An arginine on one helix of the target, a MerR family transcriptional regulator from Actinomycetota, marked the site for this nanobody, with hydrophobic side chains beside it. Every structure and outcome here was computed, not measured. Residues are numbered sequentially along each chain, without an antibody numbering scheme.

Target: MEKDRRQGVYVISVAARLAEMHPQTLRMYERRGLLHPERAFNNRRRYSDDDLMRLRRIQELTSEGLNLSGVVRVLAMEKEMRVLKDKMANMEVEMTEAHRVMRQEILDIKSRIALRVKPVASIVQVKKVSRERPGR

Starting nanobody: QVQLQESGGGLVQPGGSLRLSCAASGSIFSNNPMGWYRQDPGKGRELVALILRRGATLYAGSVKGRFTISRDNAKNTVYLEMSSLKPEDTAVYYCNAFDVDGDGSYTDFWGQGTQVTVSS

Co-folded model of the target and the binder:
């Protein structure tokens, strides 16, 4: 992607304005481990698009009545679920590729078996024979 | 200076749909956050939807799933697709853009507003 939503691009005042929160709330969330903004070379916090989406998710959960300990637990569970979903998607890709490779190997073996059925009496020229074309 | 012009407001029946457009003129770039706010009669202005610098979108809970914000950088225009409209969505809708300076300060730009009315 040309754009990285994890890249820190907002200073705290802008992030607070966009999230409609007080800057001290952002600092408190960081202290509680709910938010991990990047630090620039001058050690200033830089918030990303993903950080703002996370702040919005925290707001949703607190509005549902969760305290911050509950929010931490739900966010951790959501992260675990996403990781598992990604692993399952990767496994599906790997299984599809493995299936394709196995099919190709089976076809190659069948091709060799078909060649062995031919009379070996023509070994006389067993200099290399022209290559067989797949599916032709 | 940046100028924002909203269009697409109007009167619609409950359950109906509208598409708001916000055309930006001046030096607004595709990397500026832009969004929509609305002001209910007798209430303060509230965030409806925001599209961020790297393309993430944020929505107010009351419109999530019904409204969609999008951006066309070639036309320098932001859209708000509103569906399943309710009488509670009746408000003046304002386009907003954030010009974020390199030192971390920012400037808000606002449009004139467009009226959306959902008749009960």
């Amino acid at each position: 992607m040309e754009k990285d939503r994890r890249q820190g691009v907002y200073v705290i005042s802008v992030a607070a304005r966009l999230a409609e929160m007080h800057p001290q709330t952002l600092r408190m969330y960081e202290r509680r481990g709910l938010l991990h903004p990047e630090r620039a070379f001058n050690n200033r916090r830089r918030y990303s698009d993903d950080d703002l989406m996370r702040l919005r998710r925290i707001q949703e959960l607190t509005s549902e009545g969760l305290n911050l300990s509950g929010v931490v637990r739900v966010l951790a569970m959501e992260k675990e679920m996403r990781v598992l979903k990604d692993k399952m998607a990767n496994m599906e890709v790997e299984m599809t590729e493995a299936h394709r490779v196995m099919r190709q190997e089976i076809l190659d073996i069948k091709s060799r078996i078909a060649l062995r059925v031919k009379p070996v009496a023509s070994i006389v020229q067993v200099k290399k024979v022209s290559r067989e074309r797949p599916g032709r | 200076q940046v100028q924002l012009q909203e269009s697409g407001g109007g009167l619609v029946q409950p359950g109906g749909s509208l598409r708001l457009s916000c055309a930006a003129s001046g030096s607004i770039f595709s990397n500026n956050p832009m969004g929509w706010y609305r002001q209910d009669p007798g209430k303060g202005r509230e965030l409806v939807a925001l599209i961020l610098r790297r393309g993430a979108t944020l929505y107010a809970g009351s419109v999530k799933g019904r409204f969609t914000i999008s951006r066309d950088n070639a036309k320098n225009t932001v859209y708000l697709e509103m569906s399943s409209l309710k009488p509670e969505d009746t408000a003046v809708y304002y386009c907003n853009a954030f010009d974020v300076d390199g030192d971390g300060s920012y400037t808000d730009f606002w449009g004139q507003g467009t009226q959306v009315t959902v008749s009960s």

That arginine, Arg17, began with a hydrogen bond to the binder's Tyr37 and a salt bridge to its Asp108. Next to it lay the target's Tyr10, Val14 and Leu18, while the binder's CDR2 backbone hydrogen-bonded to the target's Asp49.

The first round put isoleucine in place of Leu58, a CDR2 residue resting on the target's Met53. The swap was predicted to be tolerated but was not kept. Isoleucine met the target's Leu52 and Arg56 instead, apparently an even trade.

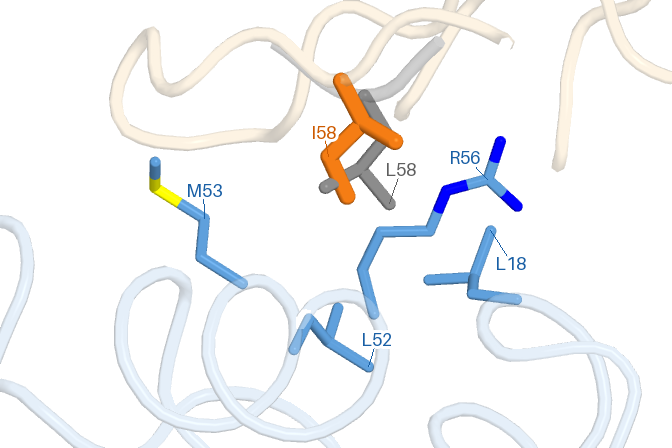
Isoleucine (orange) in place of Leu58 (gray), with the target's Leu18, Leu52, Met53 and Arg56 in blue. Throughout, dashed lines are the polar contacts of just the one model drawn; some don't hold up in repeat predictions, and the text doesn't count them.

Next came asparagine in place of Phe98, whose ring lay against the target's Arg17 and Leu18 from CDR3. The variant ranked far lower and was dropped. It had no reliable docking, probably because a small polar amide covers leucine and the arginine's aliphatic stem poorly.

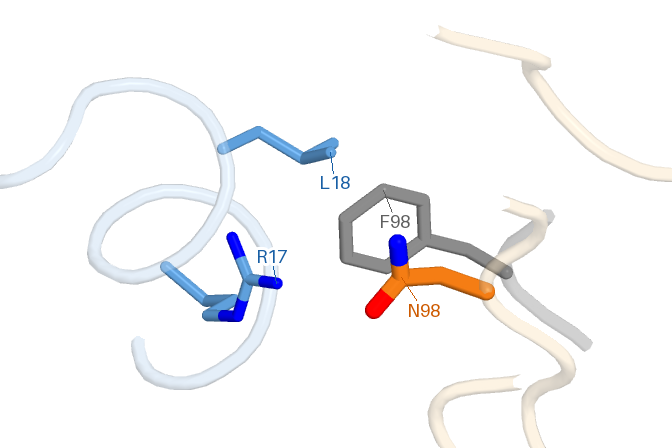
Asparagine in place of Phe98, overlaid on the earlier pose, with target Arg17 and Leu18.

Round three tried phenylalanine in place of Pro33, the CDR1 residue touching the target's Tyr10 and Leu18. This was predicted to be severely damaging, and proline stayed. The binding mode became uncertain; the larger ring may not fit, or the loop may need proline's rigidity.

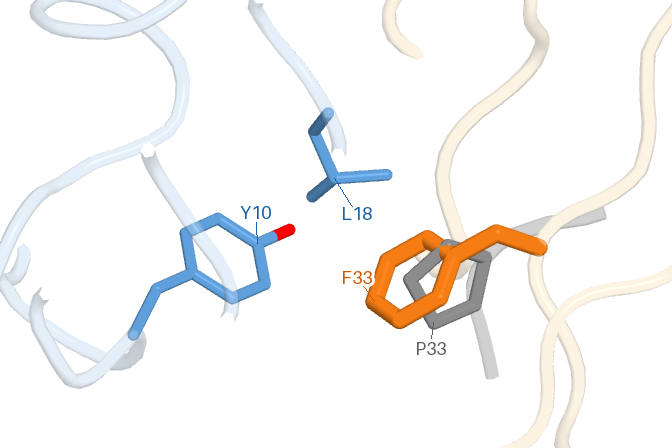
Phenylalanine in place of Pro33, with target Tyr10 and Leu18.

Round four combined arginine in place of both Pro33 and Leu50, leucine in place of Gly55, and glycine in place of Phe98. Pro33, Phe98 and CDR2's Leu50 all touched the target's Leu18, while Gly55's backbone bonded to its Arg5 and Asp49. The result, a far poorer predicted binder, was discarded. No convincing complex emerged. Charges and a cavity around Leu18 are plausible causes, though no single swap can be blamed.

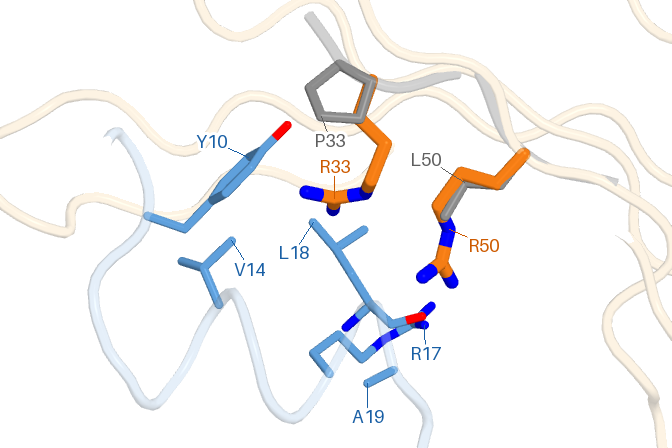
Arginines in place of Pro33 and Leu50, overlaid on the earlier pose, near target Tyr10, Val14, Arg17 and Leu18.

In round five, isoleucine went in place of Val100, a CDR3 contact for the target's Val14. It ranked higher and became the best design so far. The extra carbon reached the target's Tyr10 as well, which probably outweighed the binder's Leu50 slipping off Leu18.

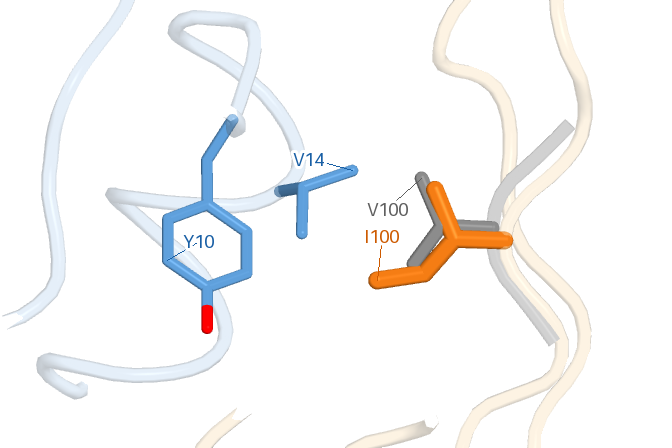
Isoleucine in place of Val100, with target Tyr10 and Val14.

Round six put leucine in place of Phe98, over the target's Arg17 and Leu18. This was predicted to be advantageous and was carried forward with Ile100. Leucine kept both partners, while the binder's Asn96 gained a hydrogen bond to Arg17 and its Leu58 reached the target's Leu52. A smaller side chain that was still hydrophobic may have let the surfaces settle closer.

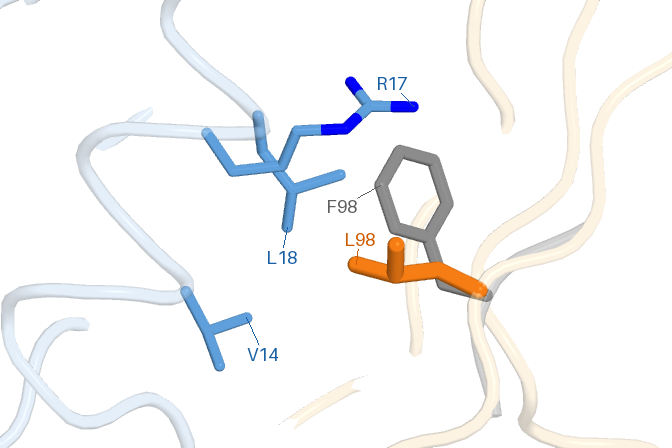
Leucine in place of Phe98, with target Val14, Arg17 and Leu18.

Then came glycine in place of Arg54, a CDR2 residue that lay along the target's Asp4, Arg5 and Asp49 and hydrogen-bonded to its Gln7. The ranking hardly moved, and arginine was retained. Only a backbone hydrogen bond to Asp49 survived, suggesting that the long side chain contributed little overall.

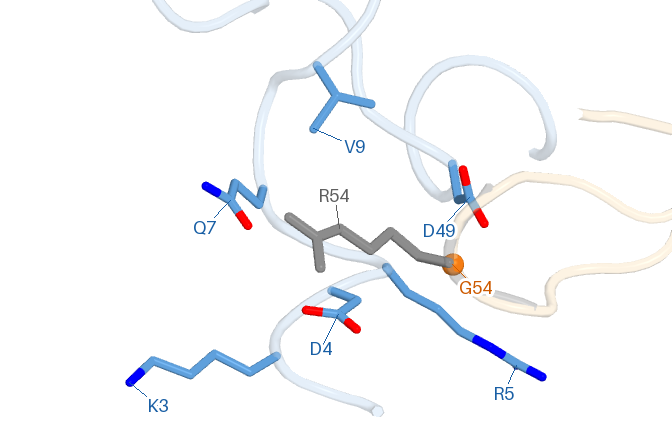
Glycine in place of Arg54, with target Asp4, Arg5, Gln7 and Asp49.

Round eight tested isoleucine in place of Leu98, against the target's Arg17 and Leu18. It ranked level with the best design so far, which stood. The contacts were the same, so either branching pattern seemed to serve.

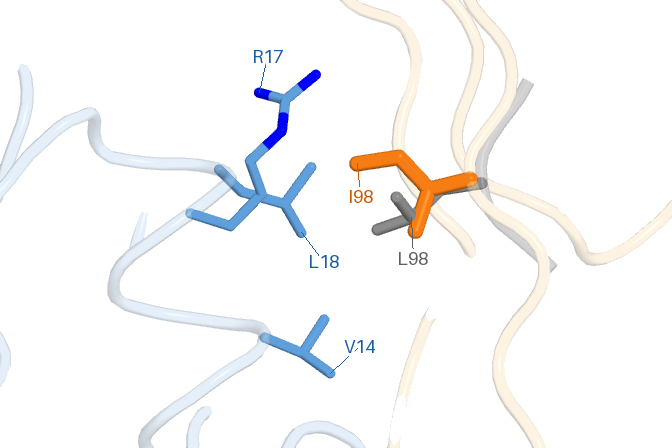
Isoleucine in place of Leu98, with target Val14, Arg17 and Leu18.

Round nine brought phenylalanine in place of Leu50, asparagine in place of Arg53, and valine in place of both Leu98 and Ile100. The old residues covered the target's Tyr10, Val14, Arg17 and Leu18, with CDR2's Arg53 also touching Val9 and bonding to Tyr10 through its backbone. The set was predicted to be very damaging and was abandoned. The nanobody could not be placed with confidence, perhaps because so much hydrophobic packing changed at once.

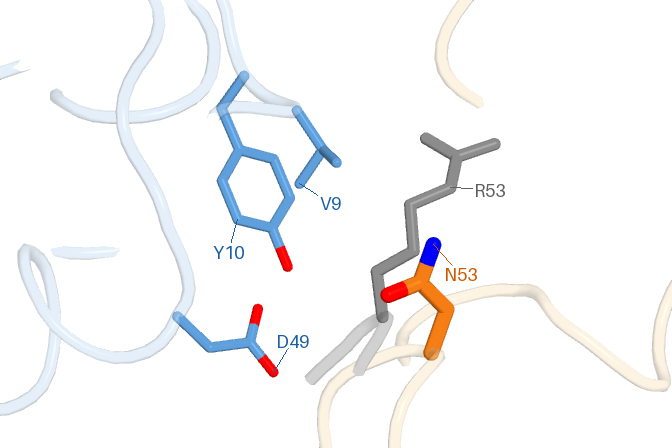
Asparagine in place of Arg53, overlaid on the earlier pose, with target Val9, Tyr10 and Asp49.

Round ten put lysine in place of Pro33, methionine in place of both Leu52 and Ile100, and phenylalanine in place of Tyr106. Pro33 had touched the target's Leu18, and the binder's Leu52, in CDR2, spanned the target's Leu18, Asp49 and Leu52. In CDR3, Ile100 met the target's Tyr10 and Val14, and Tyr106 its Val14 and Arg17. The variant ranked far lower and went no further. It lacked a dependable pose, like the other variants without Pro33, although lysine's share of the damage was not isolated.

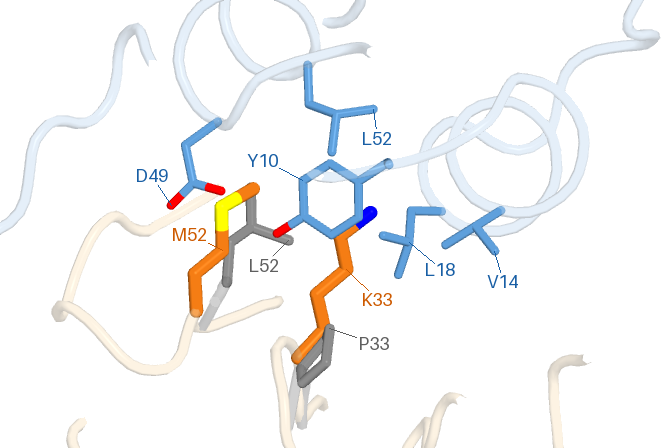
Methionine in place of the binder's Leu52 and lysine in place of Pro33, overlaid on the earlier pose, near target Tyr10, Leu18, Asp49 and Leu52.

Round eleven joined phenylalanine in place of Gly55, isoleucine in place of Leu58, lysine in place of Tyr106, and glutamate in place of Asp108. On the target, these had engaged Arg5 and Asp49, Leu52 and Met53, Val14 and Arg17, and Arg17, respectively. This poorer predicted binder was set aside. Ile58 added Arg56, Lys106 kept tyrosine's partners and Glu108 kept the salt bridge, but Phe55 made no lasting contact and the binder's Leu52 left Leu18. Losing glycine's backbone bonds may have hurt, as may a positive charge beside Arg17.

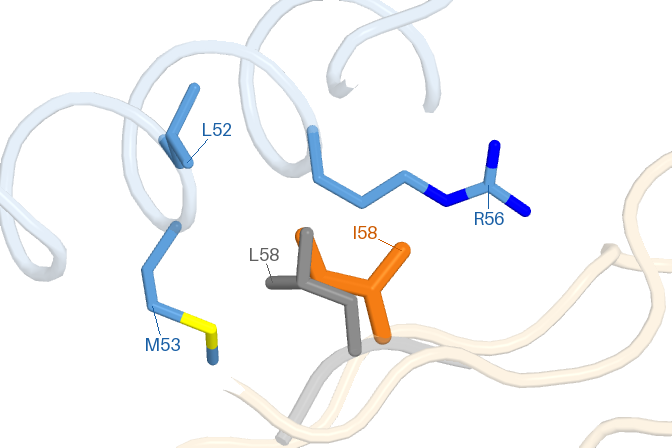
Isoleucine in place of Leu58, with target Leu52, Met53 and Arg56.

Round twelve tried glutamine in place of Arg54, beside the target's Asp4, Arg5, Gln7 and Asp49. It was predicted to be tolerated, without displacing the best design so far. Glutamine touched the target's Arg5, Val9 and Asp49 and kept the backbone bond, again suggesting that the main chain mattered most.

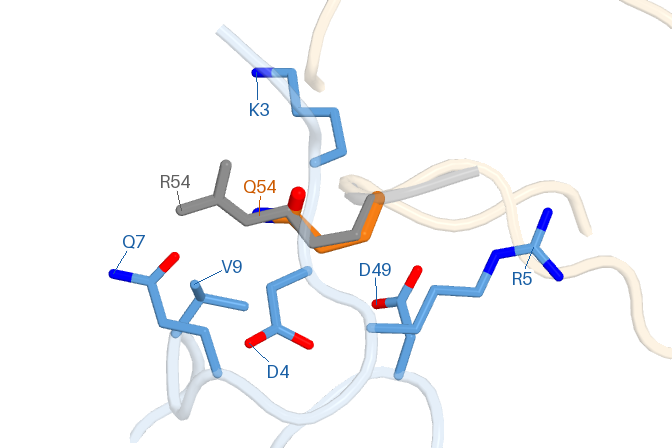
Glutamine in place of Arg54, with target Arg5, Gln7, Val9 and Asp49.

Glycine in place of Ala56 followed, removing a CDR2 methyl group that touched the target's Asp49 and Met53. The ranking was essentially unchanged, so alanine stayed. The packing disappeared but the backbone bond to Asp49 held, which was apparently enough.

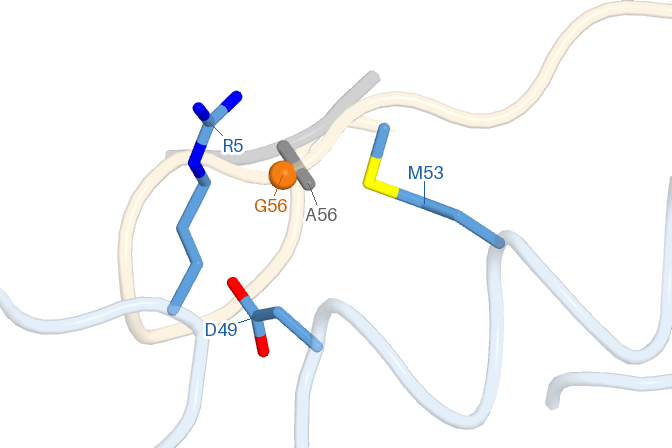
Glycine in place of Ala56, with target Arg5, Asp49 and Met53.

Round fourteen put aspartate in place of Tyr106, which leaned on the target's Val14 and Arg17. It gave a far poorer predicted binder and was rejected. No trustworthy pose remained. Despite the nearby positive charge, a short carboxylate probably could not replace the ring's nonpolar cover.

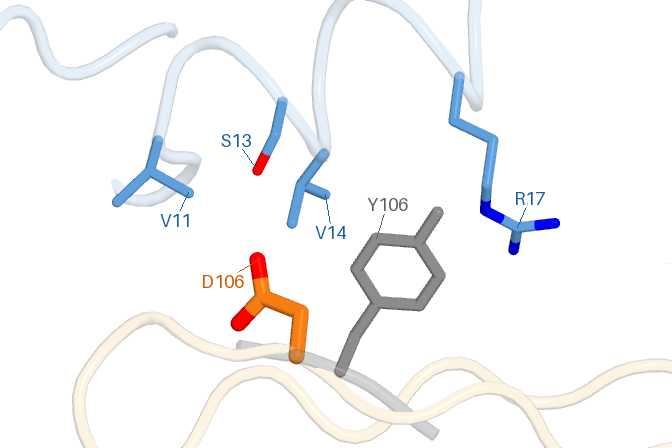
Aspartate in place of Tyr106, with target Ser13, Val14 and Arg17.

Round fifteen combined isoleucine in place of Leu50, glycine in place of both Arg54 and Ala56, and alanine in place of Ile100. On the target, Leu50 had touched Leu18, Arg54 and Ala56 had surrounded Asp49, and Ile100 had covered Tyr10 and Val14. The combination ranked higher and was kept. Ile50 held Leu18, both glycines bonded to Asp49, and Ala100 touched only Val14. The binder's Gly55 lost its bond to Arg5, but its Leu47 regained the target's Glu20 and its Gly104 the bond to Ser13. Smaller side chains may have allowed better seating, though no swap alone can take the credit.

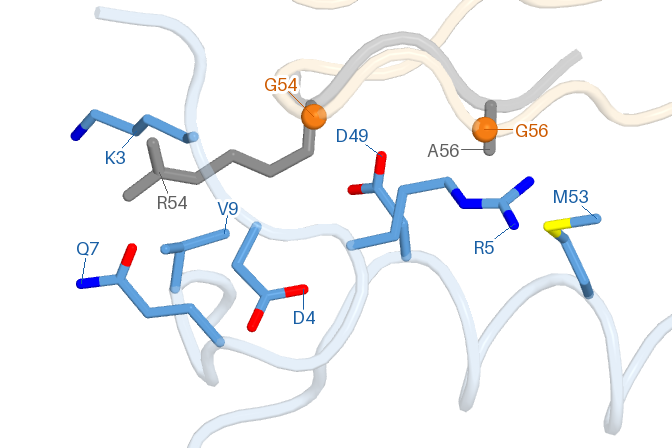
Glycines in place of Arg54 and Ala56, with target Arg5, Gln7, Asp49 and Met53.

That design was the best overall. Carrying Ile50, Gly54, Gly56, Leu98 and Ala100, it ranked far higher than the start and had a confidently predicted interface.

Final nanobody: QVQLQESGGGLVQPGGSLRLSCAASGSIFSNNPMGWYRQDPGKGRELVAIILRGGGTLYAGSVKGRFTISRDNAKNTVYLEMSSLKPEDTAVYYCNALDADGDGSYTDFWGQGTQVTVSS

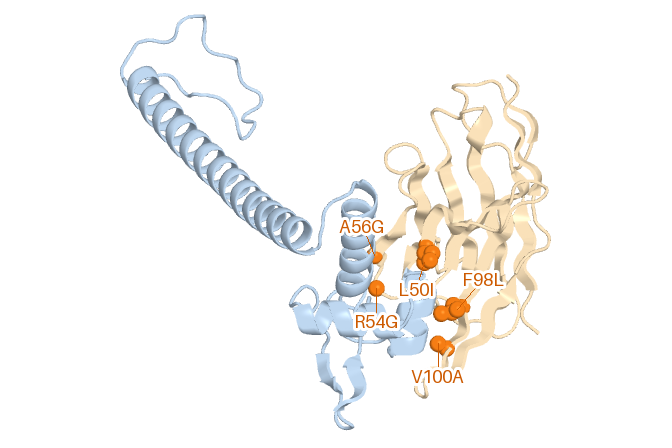
The final complex, target in pale blue and binder in pale orange, with side chains that differ from the start as orange spheres.

The predictions favored snug hydrophobic cover for the target's Val14, Leu18 and the stem of Arg17: proline at binder position 33, leucine or isoleucine at 50 and 98, leucine at 52, a small or branched aliphatic residue at 100, and tyrosine at 106. Arg17 was further held by the binder's Tyr37, Asn96 and Asp108. The target's Asp49 was served by backbone hydrogen bonds from binder positions 54 to 56, where glycines sufficed. Toward the edge, leucine or isoleucine at 58 suited the target's Leu52 and Met53, and the binder's Lys64 paired with Glu60. The predictions argued against a bulky ring at 33, asparagine at 98 and aspartate at 106 and, less certainly because those swaps came in groups, against charges facing Leu18 or large side chains at 55.